# Designing a minibinder against peptidyl-tRNA hydrolase

The target was peptidyl-tRNA hydrolase, an enzyme that recycles tRNA by cleaving off an attached peptide. The binding site spanned exposed strands, a proline-containing loop and parts of the neighbouring helices. The binder was a 78-residue protein with three helices.

Target sequence: MEREIVQYHIVNSDLIKAYNVPSSKMSVQIGHGCTIIAVEYGHTNLFKEWYGERGNKQKKIVLRGKEKELNKLIELGAIPVYDNGINHVPPGSMTEVVFPPMPKEEAPKIIKRLQIYNG

Starting binder sequence: SEEAERAWNQQALINKKKALRQLVRISERKRRQGMPTRLVKHMLRQQLKEAEKVEKKLGKPDPEFAKIRKKVEEKIAQ

Folding the sequences together gives this model.
């Protein structure tokens, strides 16, 4: 029985609204999150399965949430991603949170009510 | 302008202090749970280094940041 394994990203909608952050900037931040997860979790069985075992194709879902929701997700195991760049937002702004790959059925309830980030 | 750049750096230091406090809380939670802290220590080192650069740009010590630095250094050493 195959299970769906997903890497969830939740971008900071409060930040995007406050600074009119372009999708190109958010794409880079999502890439930073991917790098963090690969470096820190790449040796785990879930990551390896998600990466290419049993028909998995590295599925990612990118949602948007308010900063308060992102803070709750950090308490549930998400890793914050901060921007250290020089444009759009001040350095140290939390641009997203990212989870290591997980079975979809184990995703926190908060995730299920968040909307897709469309840019 | 000089005023805009200073305001930007002031906000950056505020953000860095917030991020460092958040990472300290994550470190404390992981320790209480018996979880590895290697990732959060790496993030603490990175964010602390960047925050010091911002404080230097502002040209004066921030007493609140000094307290945060001490706490961060304690967590890194654990």
């Amino acid at each position: 029985m195959e299970r769906e394994i997903v890497q969830y990203h939740i971008v900071n909608s409060d930040l995007i609204k406050a600074y009119n952050v372009p999708s190109s900037k958010m794409s880079v931040q999502i890439g930073h999150g991917c790098t963090i997860i690969a470096v820190e979790y790449g040796h785990t069985n879930l990551f390896k399965e998600w990466y290419g075992e049993r028909g998995n194709k590295q599925k990612k879902i990118v949602l948007r949430g308010k900063e308060k929701e992102l803070n709750k997700l950090i308490e549930l195991g998400a890793i914050p991603v901060y921007d250290n760049g020089i444009n759009h937002v001040p350095p140290g702004s939390m641009t997203e949170v990212v989870f290591p790959p997980m079975p979809k059925e184990e995703a926190p309830k908060i995730i299920k009510r968040l909307q897709i980030y469309n840019g | 302008s000089e005023e805009a750049e200073r305001a930007w750096n002031q906000q950056a230091l505020i953000n860095k202090k917030k991020a460092l406090r958040q990472l300290v809380r994550i470190s404390e939670r992981k320790r209480r749970q018996g979880m590895p802290t290697r990732l959060v220590k790496h993030m603490l080192r990175q964010q602390l280094k960047e925050a010091e650069k911002v404080e230097k740009k502002l040209g004066k010590p921030d007493p609140e940041f000094a307290k945060i630095r001490k706490k961060v250094e304690e967590k890194i050493a654990q």

All structures were computed, and every outcome came from a predicted score for the interface rather than from a measurement.

At the start, the binder's first helix made most of the contacts. Its early turns lay against the target loop around Pro90 and Pro91, its middle crossed target Tyr82, and its later turns reached target Ile74 and Pro80. The second helix touched target Glu40 and Asn84. Each design was made from, and compared with, the best one so far, called the incumbent. All substitutions were in the binder.

## 1. p.Asn15His + p.Ile26Trp

In the first helix, Asn15 touched target Gly92 and hydrogen-bonded to Ser93, while Ile26 rested against target Ile74 and Pro80. With both replaced, the design was far inferior by the score, and the starting sequence remained the incumbent. No reliable binding arrangement was predicted. The larger rings may have crowded the interface, but neither substitution could be blamed individually.

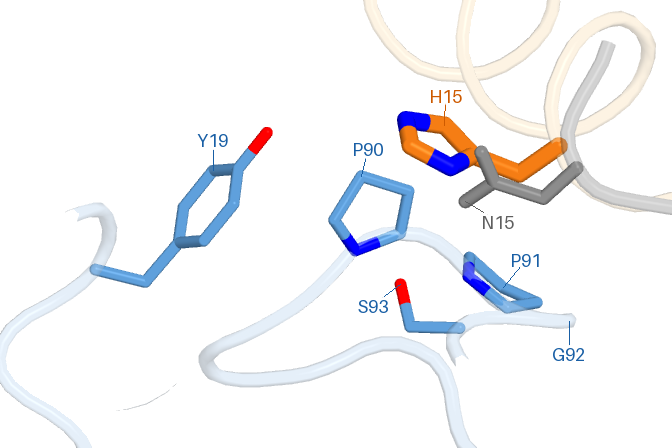
The p.Asn15His substitution near target Tyr19 and Pro90 to Ser93, with the old side chain gray, the new one orange and target residues blue. Dashes in these pictures mark polar contacts in a single prediction; the text follows the consensus of the predictions, so the two can differ.

## 2. p.Met43Arg

Met43, in the second helix, only grazed target Pro80 and Tyr82. Predicted affinity was much higher with arginine, and this design became the incumbent. Arg43 hydrogen-bonded to the backbone of target Pro80. Binder Met35 also gained contact with target Tyr41, and binder Leu39 with target Val39. Arginine's long side chain can donate a hydrogen bond to an exposed carbonyl, which probably helped seat this part of the binder.

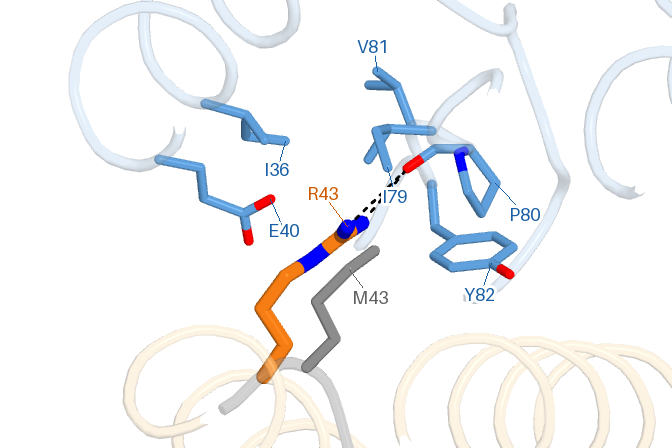
The p.Met43Arg substitution with target Ile36, Glu40 and Ile79 to Tyr82.

## 3. p.Gln46Lys + p.Val72Ala

Neither Gln46 in the second helix nor Val72 in the third made consistent contact with the target. The pair of substitutions was expected to help, and both were carried forward. Lys46 only brushed target Asn84, and Ala72 stayed off the interface. These contacts did not explain the gain or reveal which substitution mattered.

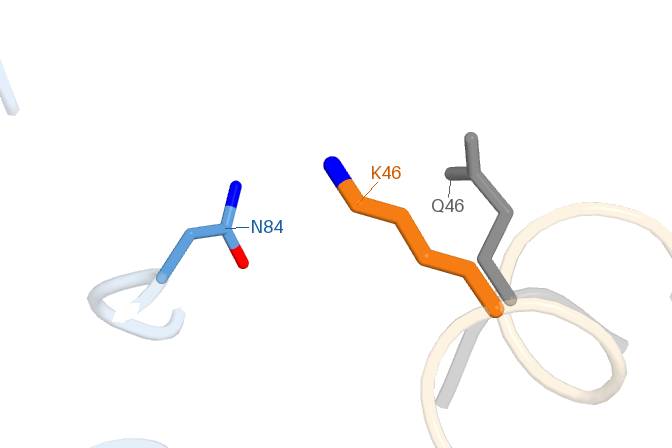
The p.Gln46Lys substitution beside target Asn84.

## 4. p.Trp8Val

Trp8, early in the first helix, lay across target Val89, Pro90 and Pro91. Valine was expected to hurt greatly and was not kept. Val8 retained only a marginal contact with target Pro91. Aromatic faces stack well against proline rings, and a short, branched side chain was probably unable to cover this loop as the indole had.

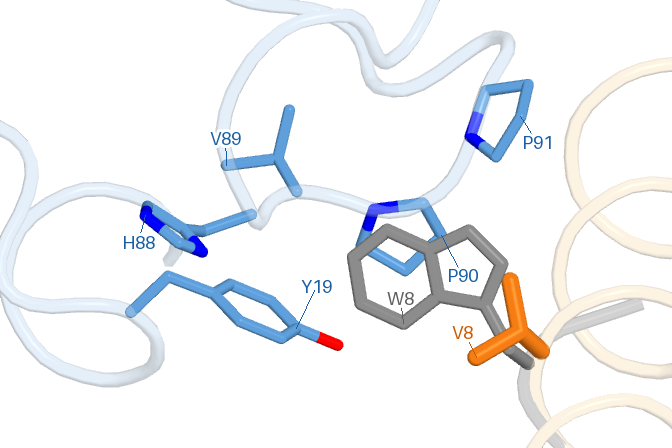
The p.Trp8Val substitution with target Tyr19 and His88 to Pro91.

## 5. p.Arg31His

Arg31 sat late in the first helix without a regular partner on the target. Histidine left predicted affinity about the same, so the incumbent stood. His31 had no such partner either, which suggested that this position contributed little to the interface.

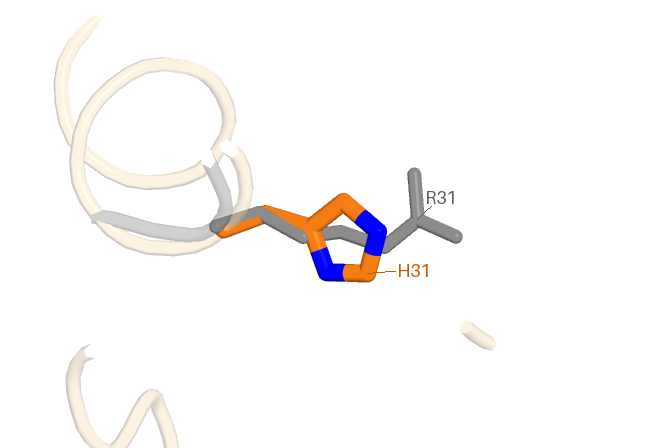
The p.Arg31His substitution, with no target residue near enough to be drawn.

## 6. p.Gln22Leu

From the first helix, Gln22 hydrogen-bonded to target Asn71 and Tyr82 and touched Ile74. The leucine design was far inferior by the score and was discarded. Leu22 contacted target Ile74 and Pro80, but its side chain could form no hydrogen bonds. Binder Lys30 also lost its packing against target Glu40, as did binder Leu39 against target Ile36. Hydrophobic contact apparently could not replace an amide that satisfied the target's polar groups.

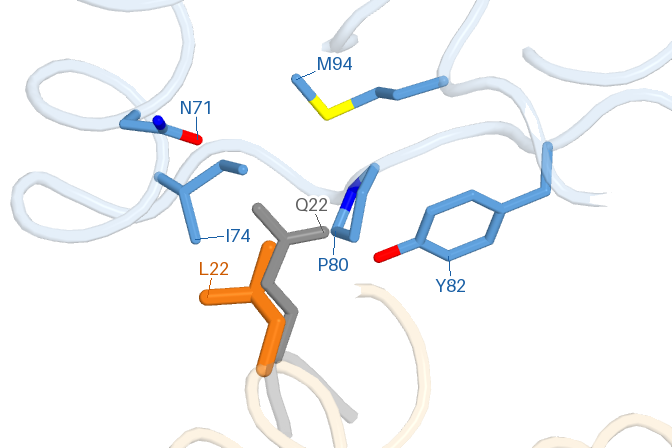
The p.Gln22Leu substitution among target Asn71, Ile74, Pro80, Tyr82 and Met94.

## 7. p.Lys16Phe

Lys16, in the first helix, leaned against target Pro91 and Gly92. Phenylalanine gave higher predicted affinity and entered the incumbent. Phe16 kept those contacts and added target Asn84. New hydrogen bonds also joined binder Asn15 to the backbone of target Pro90, and binder Gln47 to target Asn84. A flat, rigid ring probably suited the proline and glycine surface better than a flexible, charged chain, letting its neighbours settle into place.

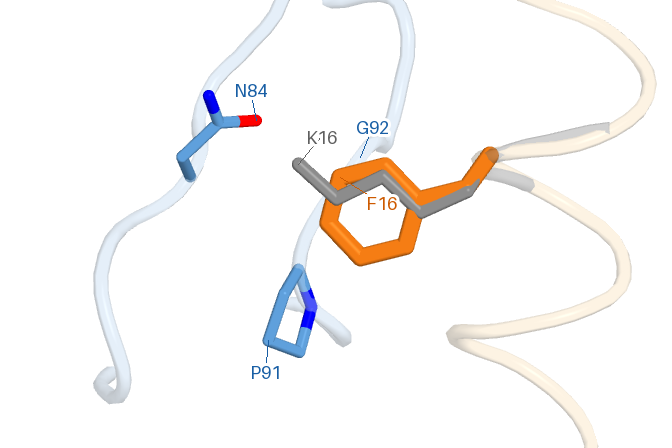
The p.Lys16Phe substitution with target Asn84, Pro91 and Gly92.

## 8. p.Ala12Leu + p.Glu50Asp

Ala12 in the first helix sat against target Pro91, while Glu50 in the second by then only skimmed target Asn84. Predicted affinity was much lower after the two substitutions, and neither was kept. Leu12 touched target Pro90 and Pro91, and Asp50 had no lasting contact. Binder Trp8 lost target Val89, while binder Asn15 lost its hydrogen bond to the target Pro90 backbone and its packing against Ser93. Leucine may have wedged the helix away from the loop, although it was not tested alone.

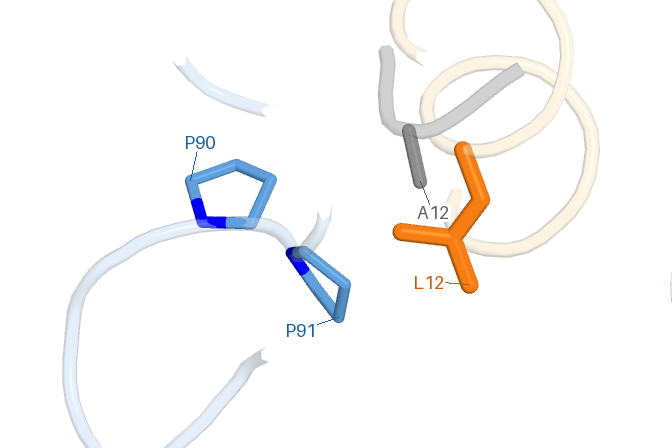
The p.Ala12Leu substitution next to target Pro90 and Pro91.

## 9. p.Glu50Ala

Glu50, with its faint contact to target Asn84, was next replaced on its own. The design was roughly level with the incumbent by the score and was not adopted. Ala50 touched target Asn84 just as lightly. The glutamate thus seemed dispensable, which pointed toward Leu12 as the problem in design 8 without ruling out an effect of aspartate.

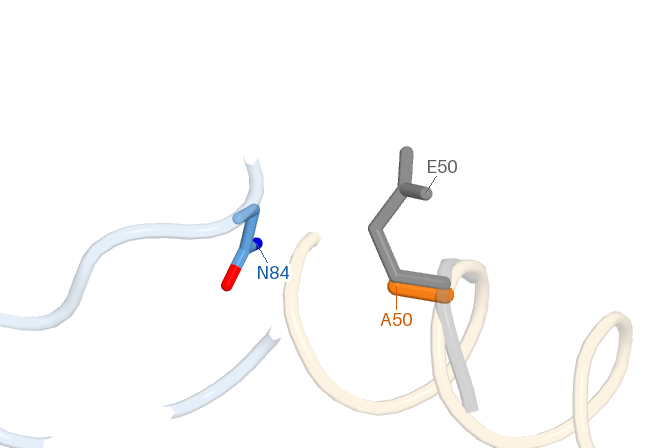
The p.Glu50Ala substitution near target Asn84.

## 10. p.Phe16Trp

Phe16 contacted target Asn84, Pro91 and Gly92. Enlarging it to tryptophan was expected to hurt, so phenylalanine stayed. Trp16 reached the same target residues, but binder Asn15 lost its hydrogen bond to the target Pro90 backbone and its packing against Ser93. Binder Gln22 also lost target Ile74. Taken with design 7, this suggested that a single ring fitted here, whereas a fused ring displaced nearby contacts.

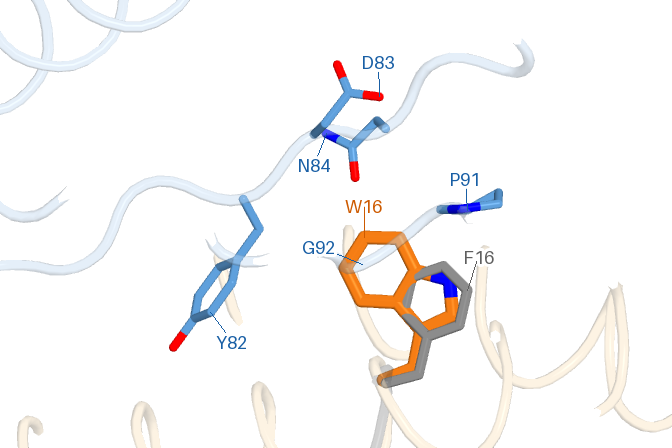
The p.Phe16Trp substitution with target Tyr82 to Asn84, Pro91 and Gly92.

## 11. p.Leu39Gln

Leu39, in the second helix, rested against target Glu40. Glutamine was expected neither to help nor to hurt, and leucine was retained. Gln39 touched target Val39 as well as Glu40. Since a polar side chain served about equally, this position probably depended little on hydrophobic burial.

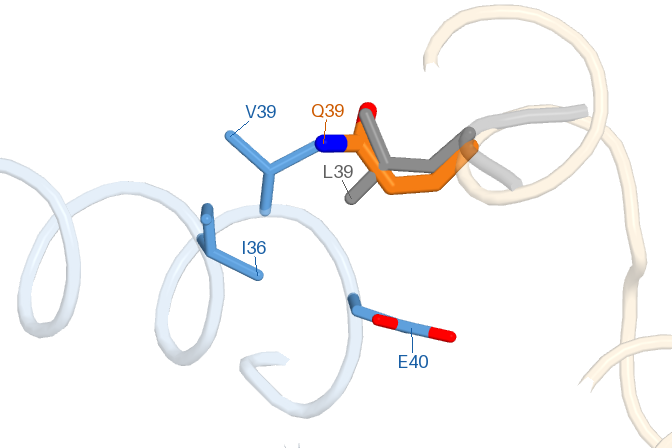
The p.Leu39Gln substitution beside target Ile36, Val39 and Glu40.

## 12. p.Ala19Leu + p.Gln47Ser

Ala19 in the first helix touched target Tyr82, and Gln47 in the second hydrogen-bonded to target Asn84. By the score, the resulting design was inferior, and the incumbent stood. Leu19 contacted target Tyr82 and Gly92, while Ser47 no longer engaged the target. Binder Asn15 lost its bond to the target Pro90 backbone, and binder Phe16 and Gln22 lost target Asn84 and Ile74, respectively. Crowding by leucine, the shorter reach of serine, or both could have been responsible.

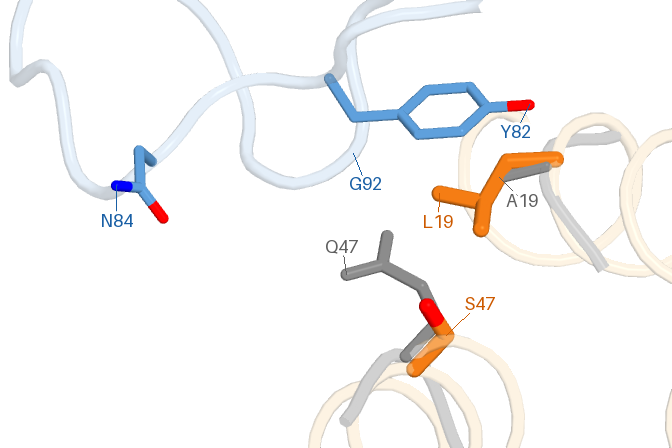
The p.Ala19Leu + p.Gln47Ser substitutions with target Tyr82, Asn84 and Gly92.

## 13. p.Ile26Lys + p.Leu39Phe

Ile26 covered the hydrophobic target residues Ile74 and Pro80, and Leu39 touched target Glu40. Together the substitutions lowered predicted affinity and were dropped. Lys26 contacted target Ile79 instead, and Phe39 met target Val39 and Glu40. Binder Arg29 exchanged its hydrogen bond to the target Ile74 backbone for a salt bridge with target Glu75, while binder Lys30 lost its packing and salt bridge with target Glu40. Placing a charge at a hydrophobic patch was a plausible cause, but the bulk of Phe39 may also have contributed.

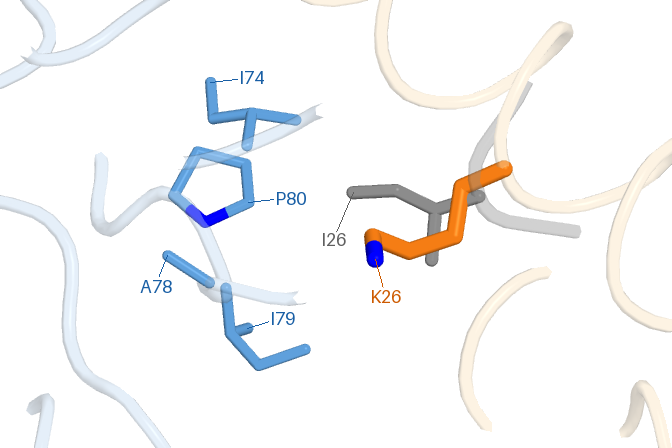
The p.Ile26Lys substitution with target Ile74 and Ala78 to Pro80.

## 14. p.Leu39Met

Leu39, still against target Glu40, was changed to the more flexible methionine. Predicted affinity was essentially unchanged, and the incumbent was kept. Met39 touched target Val39 and Glu40, as glutamine had. Reaching target Val39 from this position apparently added little.

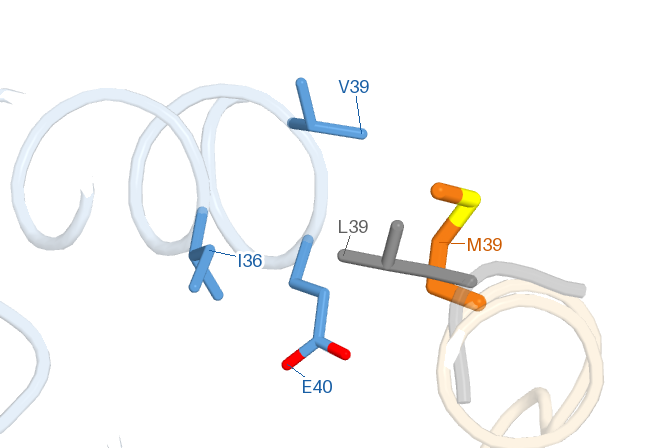
The p.Leu39Met substitution near target Ile36, Val39 and Glu40.

## 15. p.Arg43Ile

Arg43 hydrogen-bonded to the backbone of target Pro80. The isoleucine design was inferior by the score, so arginine remained. Ile43 lay against target Tyr82 without that bond. Binder Arg29 gained a salt bridge with target Glu75, and binder Gln47 a contact with target Tyr82, but binder Lys30 lost its interactions with target Glu40 and Tyr41. Both methionine and isoleucine had now trailed arginine, supporting the inference that this position needed a long hydrogen-bond donor.

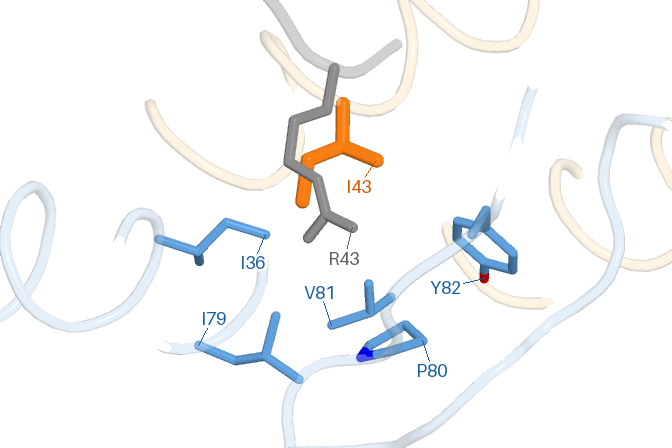
The p.Arg43Ile substitution with target Ile36 and Ile79 to Tyr82.

## 16. p.Asn15Gly

Asn15 hydrogen-bonded to target Ser93 and to the backbone of Pro90 and Pro91, while nestling against Gly92 and Ser93. Removing its side chain was expected to hurt, and the change was not carried forward. Gly15 kept only a glancing contact with target Gly92. The missing hydrogen bonds were the likeliest cause, though glycine's low helix propensity may have added to the cost.

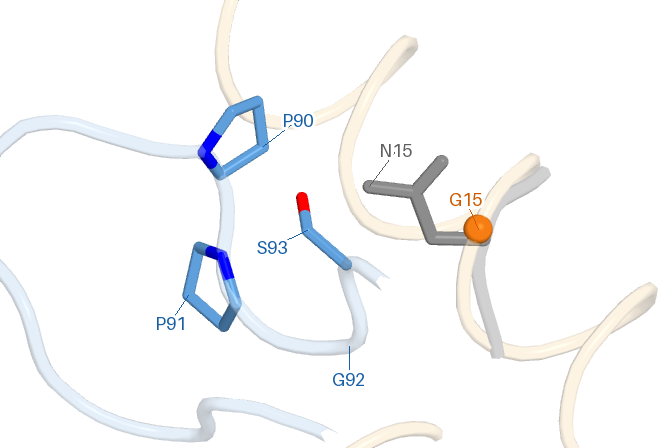
The p.Asn15Gly substitution alongside target Pro90 to Ser93.

## 17. p.Lys18Asn

Lys18, in the first helix, formed a salt bridge with target Glu67. With asparagine, the design was comparable by the score, and the incumbent stayed. Asn18 made no persistent contact with the target. The salt bridge was probably worth little, as is common when water can solvate both charges.

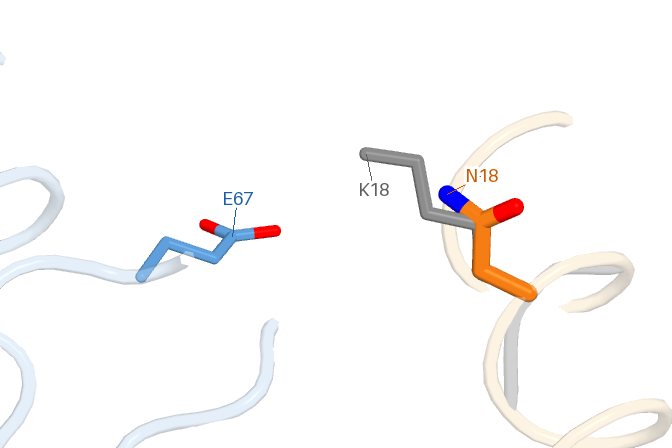
The p.Lys18Asn substitution near target Glu67.

## The final design

The best overall was design 7, which carried p.Lys16Phe + p.Met43Arg + p.Gln46Lys + p.Val72Ala. Its predicted affinity was much higher than that of the starting binder, and its interface was modelled with confidence.

Final binder sequence: SEEAERAWNQQALINFKKALRQLVRISERKRRQGMPTRLVKHRLRKQLKEAEKVEKKLGKPDPEFAKIRKKAEEKIAQ

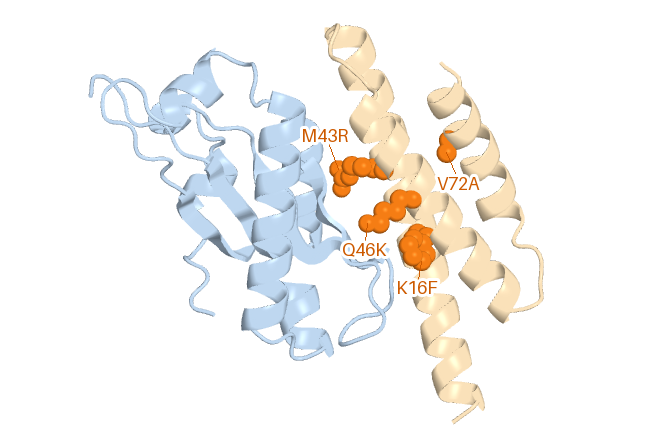
The final complex, with the target pale blue, the binder pale orange and the side chains that differ from the start as orange spheres.

## What this target wanted from a binder

At the target's Val89 to Gly92 stretch, the predictions favored aromatic side chains of suitable size: tryptophan at binder position 8 and phenylalanine at 16. They also favored well-placed polar groups. Binder Asn15 bonded to the target's loop backbone and Ser93, binder Gln22 to target Asn71 and Tyr82, and binder Arg43 to the target Pro80 backbone.

Paired substitutions gave less certain support for keeping alanine at binder positions 12 and 19, isoleucine at 26 and glutamine at 47. Binder positions 18, 31, 39 and 50 tolerated the single substitutions tried, without predicted benefit.

The predictions argued against shrinking binder Trp8 or Asn15, enlarging Phe16, or trading the hydrogen bonds of Gln22 and Arg43 for hydrophobic contact. More tentatively, they disfavored extra bulk at binder positions 12 and 19, and a bulky or charged side chain at 26.